# Side-chain replacements in a nanobody designed against AlpA

The target was the putative DNA-binding transcriptional regulator AlpA from Paraburkholderia.

Target sequence: MDGYAKALEKRNRTINLDSDERLRIIDVLQVLKVSKSTFFDGIKSGRYPAADGRDGRMPFWRTSTIKPYARNAGGEQ

Starting nanobody, numbered sequentially: QVQLVESGGGSVQAGGSLRLSCAASGSGLRLISMGWYRQAPGKQRELVAAINRDGSTKYADFVKGRFTISRDNAKNTVYLQMNSLKPEDTAVYYCKAVYIPDSGDPVGYSYWGQGTQVTVSS

Predicted complex (target, then binder):
Amino acid sequence: MDGYAKALEKRNRTINLDSDERLRIIDVLQVLKVSKSTFFDGIKSGRYPAADGRDGRMPFWRTSTIKPYARNAGGEQ
Amino acid sequence: QVQLVESGGGSVQAGGSLRLSCAASGSGLRLISMGWYRQAPGKQRELVAAINRDGSTKYADFVKGRFTISRDNAKNTVYLQMNSLKPEDTAVYYCKAVYIPDSGDPVGYSYWGQGTQVTVSS
């Protein structure tokens, strides 16, 4: 998969917050609907969670860590 | 490295109270946030409460009004006052601390304690 197709795949990925998986930063930004800079500022201020750990040098967040911060999804209207 | 030591867990009857403590130790640390997660058998680890260095807090919906998180920055210690405990609060409770190094990894590092058991019987 070349870089263009890989970028499209990452951008359009469906994320199930009820599954137990490790999210990359692009997944987190997609779920929270915030910019990278807003997310980093939020981590520094404590509004958003720091990475749970790293796979090698790549930070990850567990879905259970992110789910409470994505609660703007209310009931169906 | 950061070491986290939880204490204060145990068994209590429904309606009772417990106070959890977690002391962080290690060299040269400025912890930007500390908090508590819990894991019941067969479930994912979930946020209970978090507190930043400036005192601002976040609570999971299921604990709103019953638990209070507090922090002593001088001691790098976080506390969780748990009131009106219910059997569904039974879980292992884990302390979490967040560190962001001066040299600028913007996503930080999370450190976890070994956990303390809380058991609430009806």
């Amino acid at each position: 998969m070349d870089g263009y197709a890989k970028a499209l795949e990452k951008r359009n990925r469906t994320i199930n917050l009820d599954s137990d998986e490790r999210l990359r930063i692009i997944d987190v930004l997609q779920v929270l609907k915030v910019s990278k800079s807003t997310f980093f500022d939020g981590i520094k201020s404590g509004r958003y969670p720091a990475a749970d750990g790293r796979d090698g040098r790549m930070p990850f967040w567990r879905t259970s860590t992110i789910k409470p911060y994505a609660r703007n999804a209310g009931g169906e209207q | 490295q950061v070491q986290l030591v939880e204490s204060g867990g145990g068994s209590v009857q429904a309606g009772g109270s417990l106070r959890l403590s977690c002391a962080a130790s290690g060299s040269g640390l400025r912890l930007i946030s500390m908090g508590w997660y819990r894991q019941a058998p067969g479930k994912q680890r979930e946020l209970v409460a978090a507190i930043n260095r400036d005192g601002s807090t976040k609570y999971a919906d299921f604990v709103k009004g019953r638990f209070t998180i507090s922090r002593d920055n001088a001691k790098n210690t976080v506390y969780l006052q748990m009131n009106s405990l219910k059997p569904e609060d039974t879980a292992v409770y884990y302390c979490k601390a967040v560190y962001i190094p001066d040299s600028g990894d913007p996503v930080g590092y999370s450190y976890w304690g070994q956990g303390t058991q809380v058991t609430v019987s009806s």

All structures and changes in binding described here were computed, and none was checked by experiment.

## 1. D105E

With D105E in CDR3, the nanobody was predicted to bind more weakly, so the starting sequence remained the working design. D105 had formed a salt bridge with target R54. Glutamate kept the charge and added length, but the variant could not be placed reliably, leaving the cause uncertain.

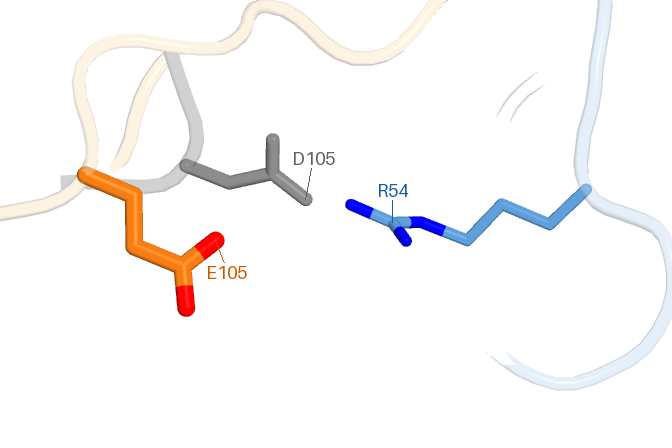
D105E beside target R54, with the old side chain gray, the new one orange and the target blue. Dashes in these pictures mark polar contacts in a single prediction; some don't hold up in repeat predictions, and the text doesn't count them.

## 2. S110R

S110R in CDR3 left predicted binding about the same and was not adopted. Serine had hydrogen-bonded to the backbone of target A51 and rested against target D52. Arginine might pair with that aspartate, but no dependable pose supported the idea.

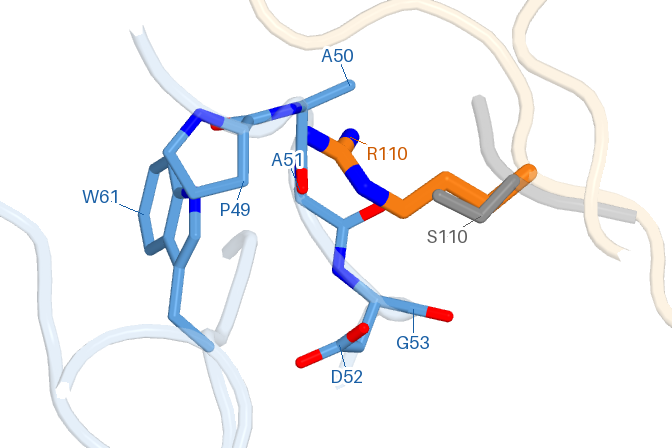
S110R laid onto the earlier pose, near target A50, A51 and D52.

## 3. D54F and V107Y

The calculation favored D54F in CDR2 combined with V107Y in CDR3, and both entered the working design. Neither residue at binder position 54 made steady contact. Y107 kept valine's backbone hydrogen bond with target A51 and its packing on F40, P59 and W61, though not on I43 or A51. A ring plausibly suited this aromatic patch, but the two replacements were not tested separately.

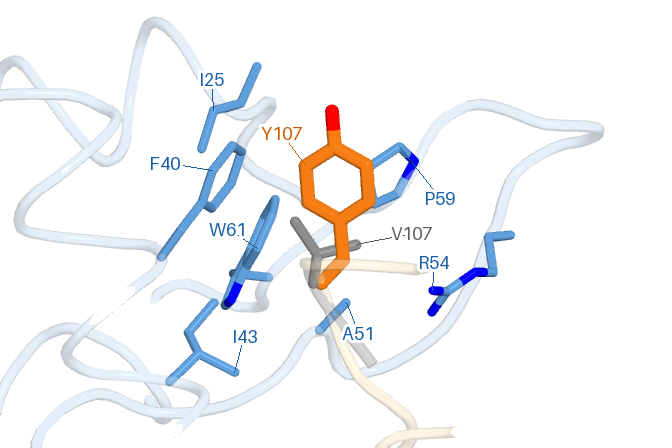
V107Y among target F40, A51, P59 and W61.

## 4. K96F

The modelled interface improved with K96F in CDR3, which was retained. K96, originally salt-bridged to target D52, by now only grazed P49, A50 and T65, and phenylalanine made no steady contact. Elsewhere, binder R45 gained a salt bridge with target D52 and a hydrogen bond to S64, while binder I32 met target S45. Removing the lysine may have let R45 take over the acidic partner.

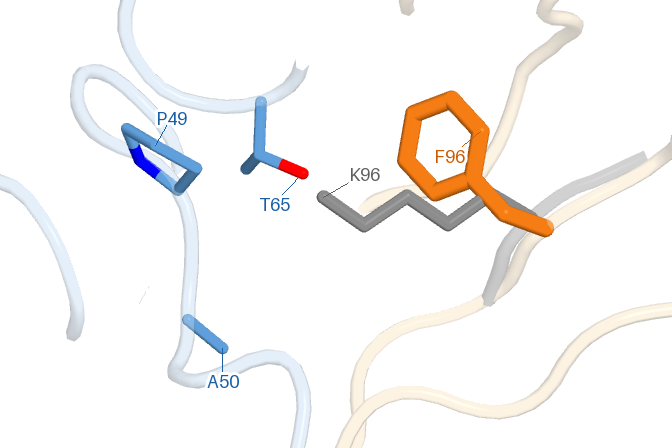
K96F near target P49, A50 and T65.

## 5. G108Y and S110W

Together, G108Y and S110W in CDR3 gave a much poorer predicted binder and were discarded. The glycine backbone had hydrogen-bonded to target R54, and the serine to the backbone of target A51. Two large rings may have crowded this close approach, although the variant's position was too uncertain to tell.

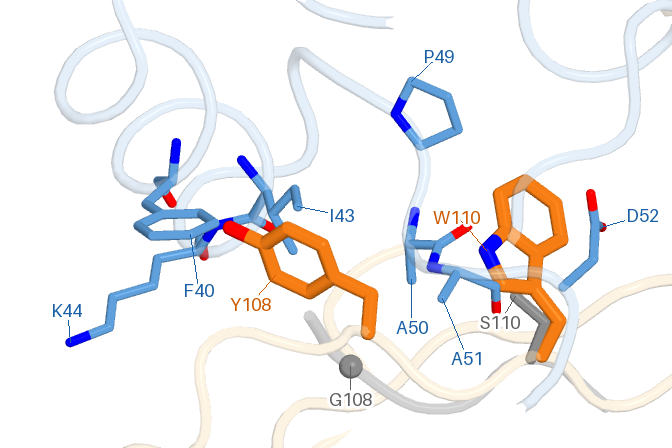
G108Y and S110W laid onto the earlier pose, near target I43, A50, A51 and D52.

## 6. V98N

V98N in CDR3 was predicted to bind more tightly and joined the working design. Valine had simply packed against target A50; asparagine kept that contact and added a hydrogen bond to its backbone. Binder S110 also gained backbone-directed bonds to target A50 and A51. The amide probably helped by satisfying a polar group that valine could not.

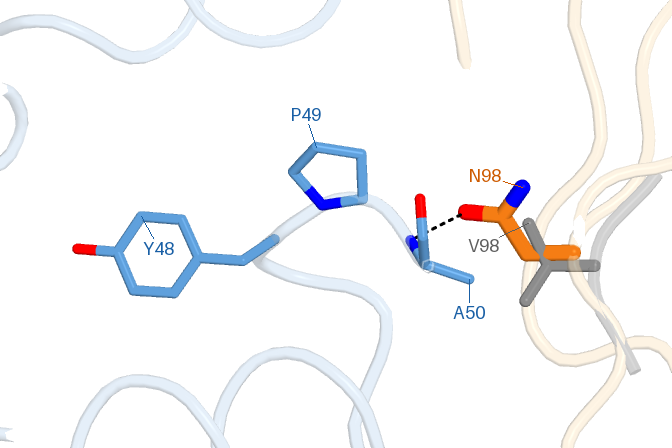
V98N beside target Y48, P49 and A50.

## 7. A50G and G108N

The modelled interface deteriorated sharply with A50G in CDR2 and G108N in CDR3, and neither was kept. Binder A50 had only brushed target Y69, whereas G108 supplied the backbone bond to target R54. No reliable pose emerged. A side chain at 108 may have been obstructive, but the lost alanine could also have mattered.

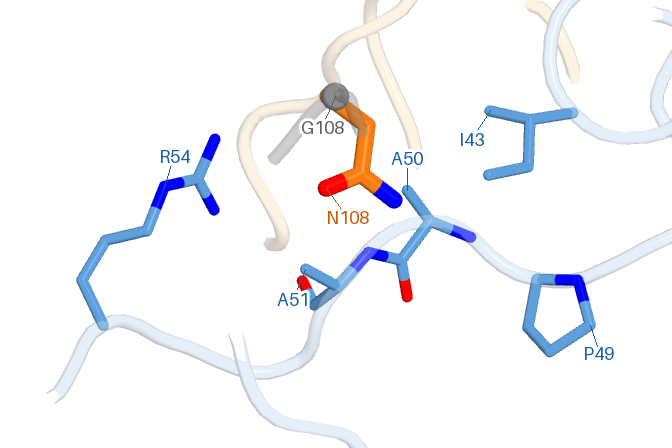
G108N laid onto the earlier pose, near target I43, A51 and R54.

## 8. N98S

N98S was disfavored by the calculation, so asparagine stayed. Serine lost the hydrogen bond to target A50 and scarcely reached that residue, although binder I100 gained packing on target K44. Polarity alone seemed insufficient without the length to reach the backbone.

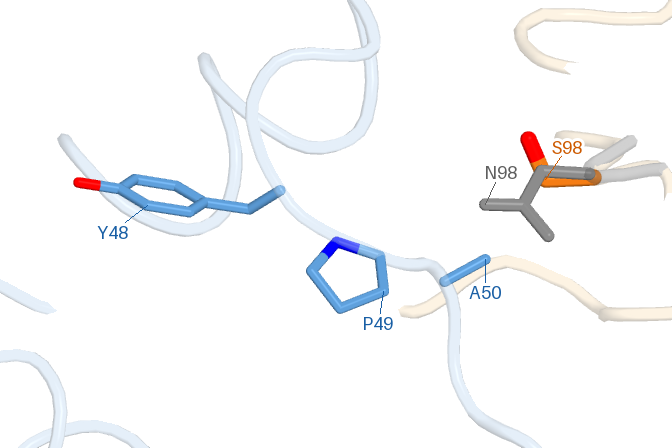
N98S beside target Y48, P49 and A50.

## 9. L29F

L29F in CDR1 produced a better predicted binder and was carried forward. Neither leucine nor phenylalanine touched the target steadily, and the only gain was binder I100 packing on target K44. An indirect effect on loop shape was possible, but the contacts offered no clear explanation.

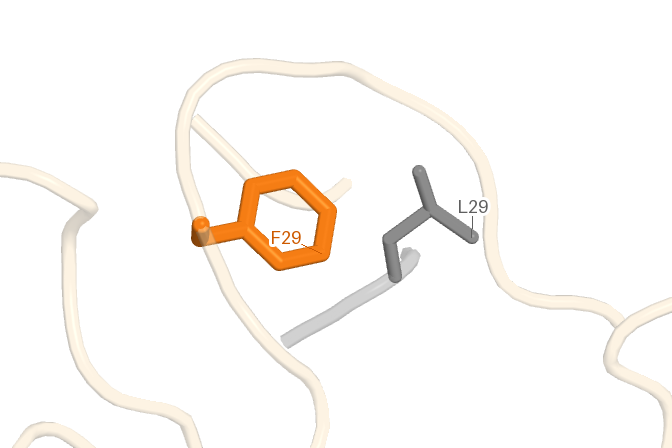
L29F, with the old binder laid onto the new pose and no target residue close enough to draw.

## 10. P106Y and S110H

Predicted binding weakened with P106Y and S110H in CDR3, and the pair was dropped. Tyrosine, like proline, packed on target F40. Histidine kept the backbone pairing with target A51 and touched A50, D52 and T65, but lost serine's other hydrogen bonds to A50 and A51. Binder W112 gained a bond to target D52, while binder R45 lost those to S64 and T65. The lost bonds may have outweighed the gains, though neither replacement could be singled out.

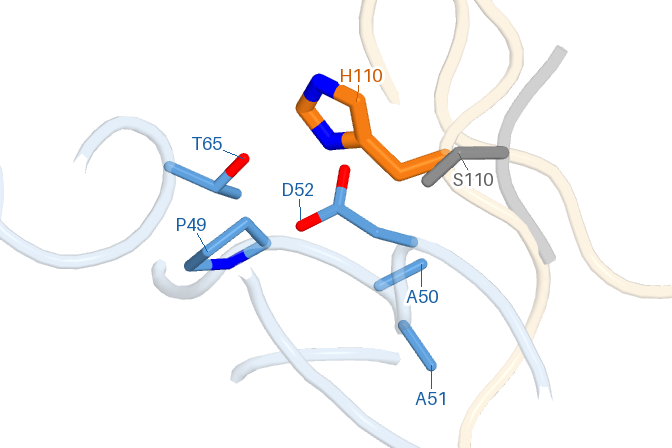
S110H among target A50, A51, D52 and T65.

## 11. I32F

The calculation strongly disfavored I32F in CDR1, leaving the working design unchanged. Isoleucine had packed on target K44, whereas phenylalanine found no steady partner. Binder I100 gained contact with target I43, but framework Y37 lost its packing on target T65. The ring apparently fitted poorly at this helix end.

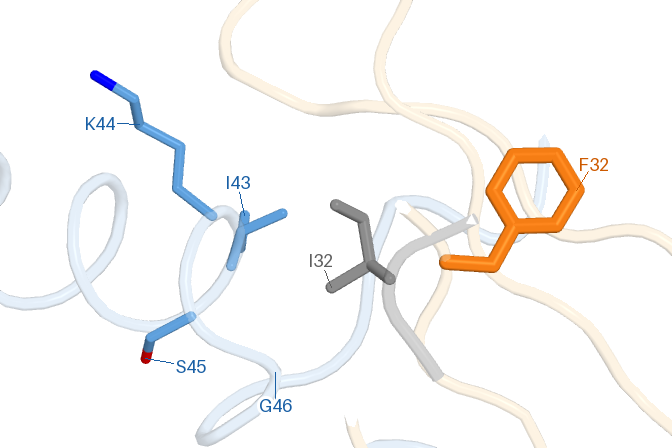
I32F near target I43, K44, S45 and G46.

## 12. I32L and F54L

Combining I32L with F54L gave a poorer predicted binder, which was set aside. L32 still packed on target K44 and also reached I43. Binder F54 had by this stage settled against target S45, a contact leucine did not keep. That loss could explain the result, although the altered branching at 32 might have contributed.

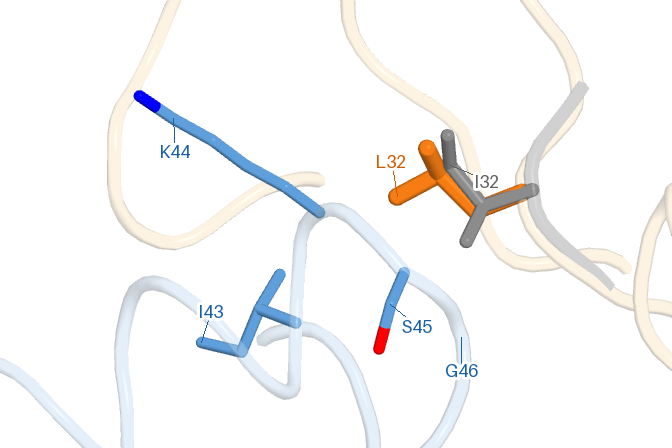
I32L near target I43, K44, S45 and G46.

## 13. I32Y and S110N

The variant carrying I32Y and S110N was predicted to bind far more weakly and was not pursued. Tyrosine gave up the packing on target K44, merely skimming it, I43 and G46. N110 kept the backbone pairing with target A51 and packed on A50, but exchanged serine's other hydrogen bonds for one to D52. New bonds from binder Y37 to target S64 and binder W112 to target D52 did not compensate. The result echoed I32F, though S110N may have shared responsibility.

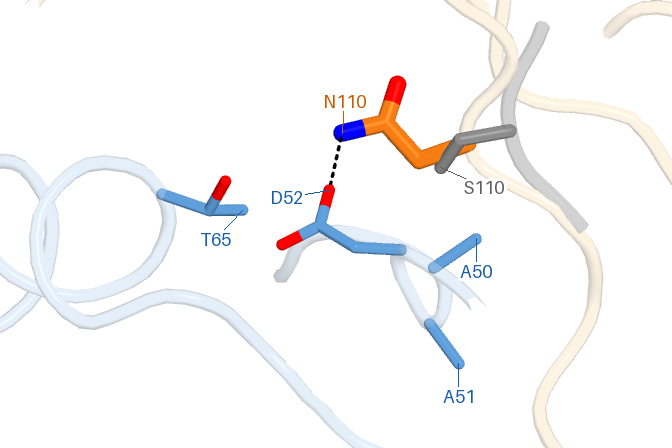
S110N among target A50, A51, D52 and T65.

## 14. P106G

P106G made the modelled interface deteriorate markedly, so proline was retained. Glycine lost the packing on target F40, and its neighbors suffered too: Y107 lost its backbone bond with target A51 and its contact with W61, and G108 its bond to target R54. Proline's packing and rigidity probably both helped hold this stretch of CDR3 in place.

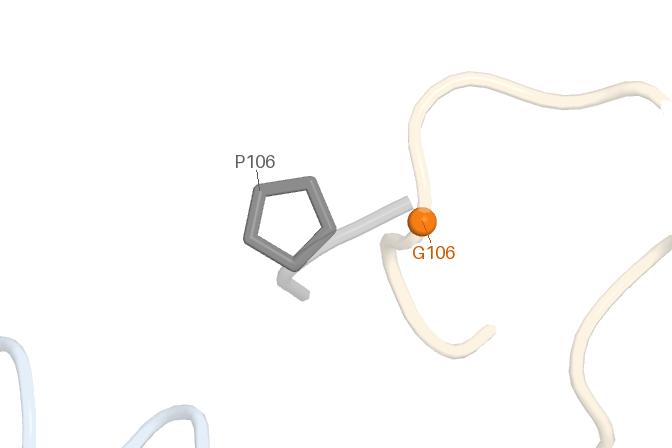
P106G, with the old binder laid onto the new pose and no target residue close enough to draw.

## 15. G108E

With G108E, predicted binding fell steeply, and the working design kept its glycine. That residue's backbone had bonded to target R54; the glutamate variant had no trustworthy pose. Since every variant with a side chain here fared badly, the site probably lacked room for one or required a backbone shape particular to glycine.

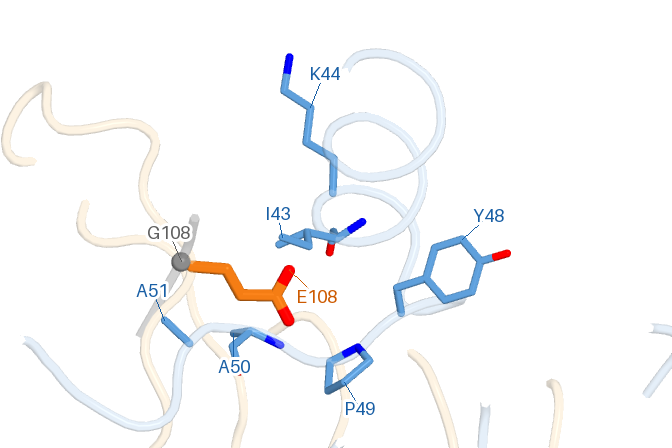
G108E laid onto the earlier pose, near target I43, P49, A50 and A51.

## 16. Y107S

Y107S was a poorer predicted binder and was rejected. Serine preserved the backbone bond with target A51 and contact with P59 and W61, but no longer reached F40. Binder I32 also lost its packing on target K44. The patch appeared to reward a side chain large enough to span it.

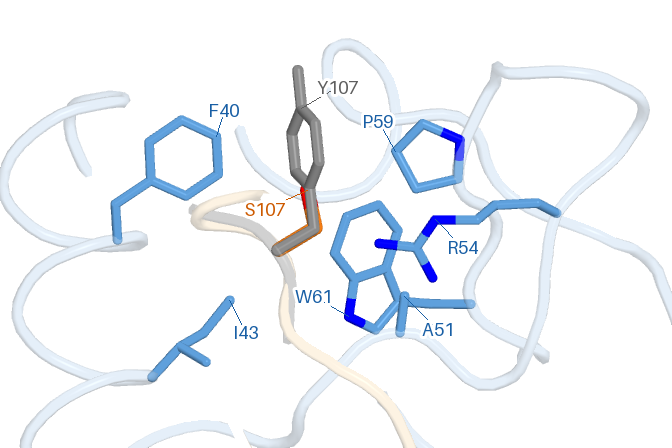
Y107S among target F40, A51, P59 and W61.

## What the predictions favor against AlpA

The best design arose in trial 9 and carried L29F, D54F, K96F, V98N and V107Y. It was predicted to bind far more tightly than the starting nanobody, with a confidently modelled interface.

Final sequence: QVQLVESGGGSVQAGGSLRLSCAASGSGFRLISMGWYRQAPGKQRELVAAINRFGSTKYADFVKGRFTISRDNAKNTVYLQMNSLKPEDTAVYYCFANYIPDSGDPYGYSYWGQGTQVTVSS

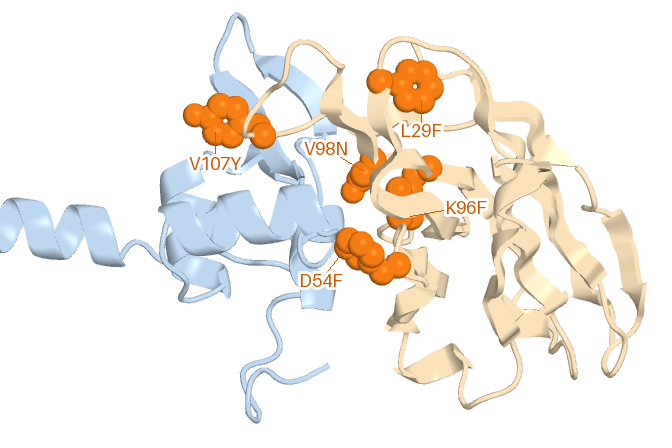
The final complex, with the target pale blue, the binder pale orange and side chains differing from the start as orange spheres.

The predictions favored a CDR3 lying closely along the target. This meant aspartate at 105 for target R54, proline at 106 against F40, a large ring at 107 across F40, P59 and W61, and glycine at 108. Asparagine at 98 and serine at 110 supplied hydrogen bonds to the backbone of target A50 and A51.

Around this core, isoleucine at binder positions 32 and 100 packed on target K44, and binder F54 on target S45. Phenylalanine was favored at 29 and 96, apparently indirectly. Framework R45 and D61 paired with target D52 and R71, while binder Y37, L47 and K58 covered target T65, P68 and Y69, although these positions were never varied.

The calculations argued against side chains at 108, aromatic rings at 32, glycine at 106, glutamate at 105, and shortening residue 98 or 107 to serine.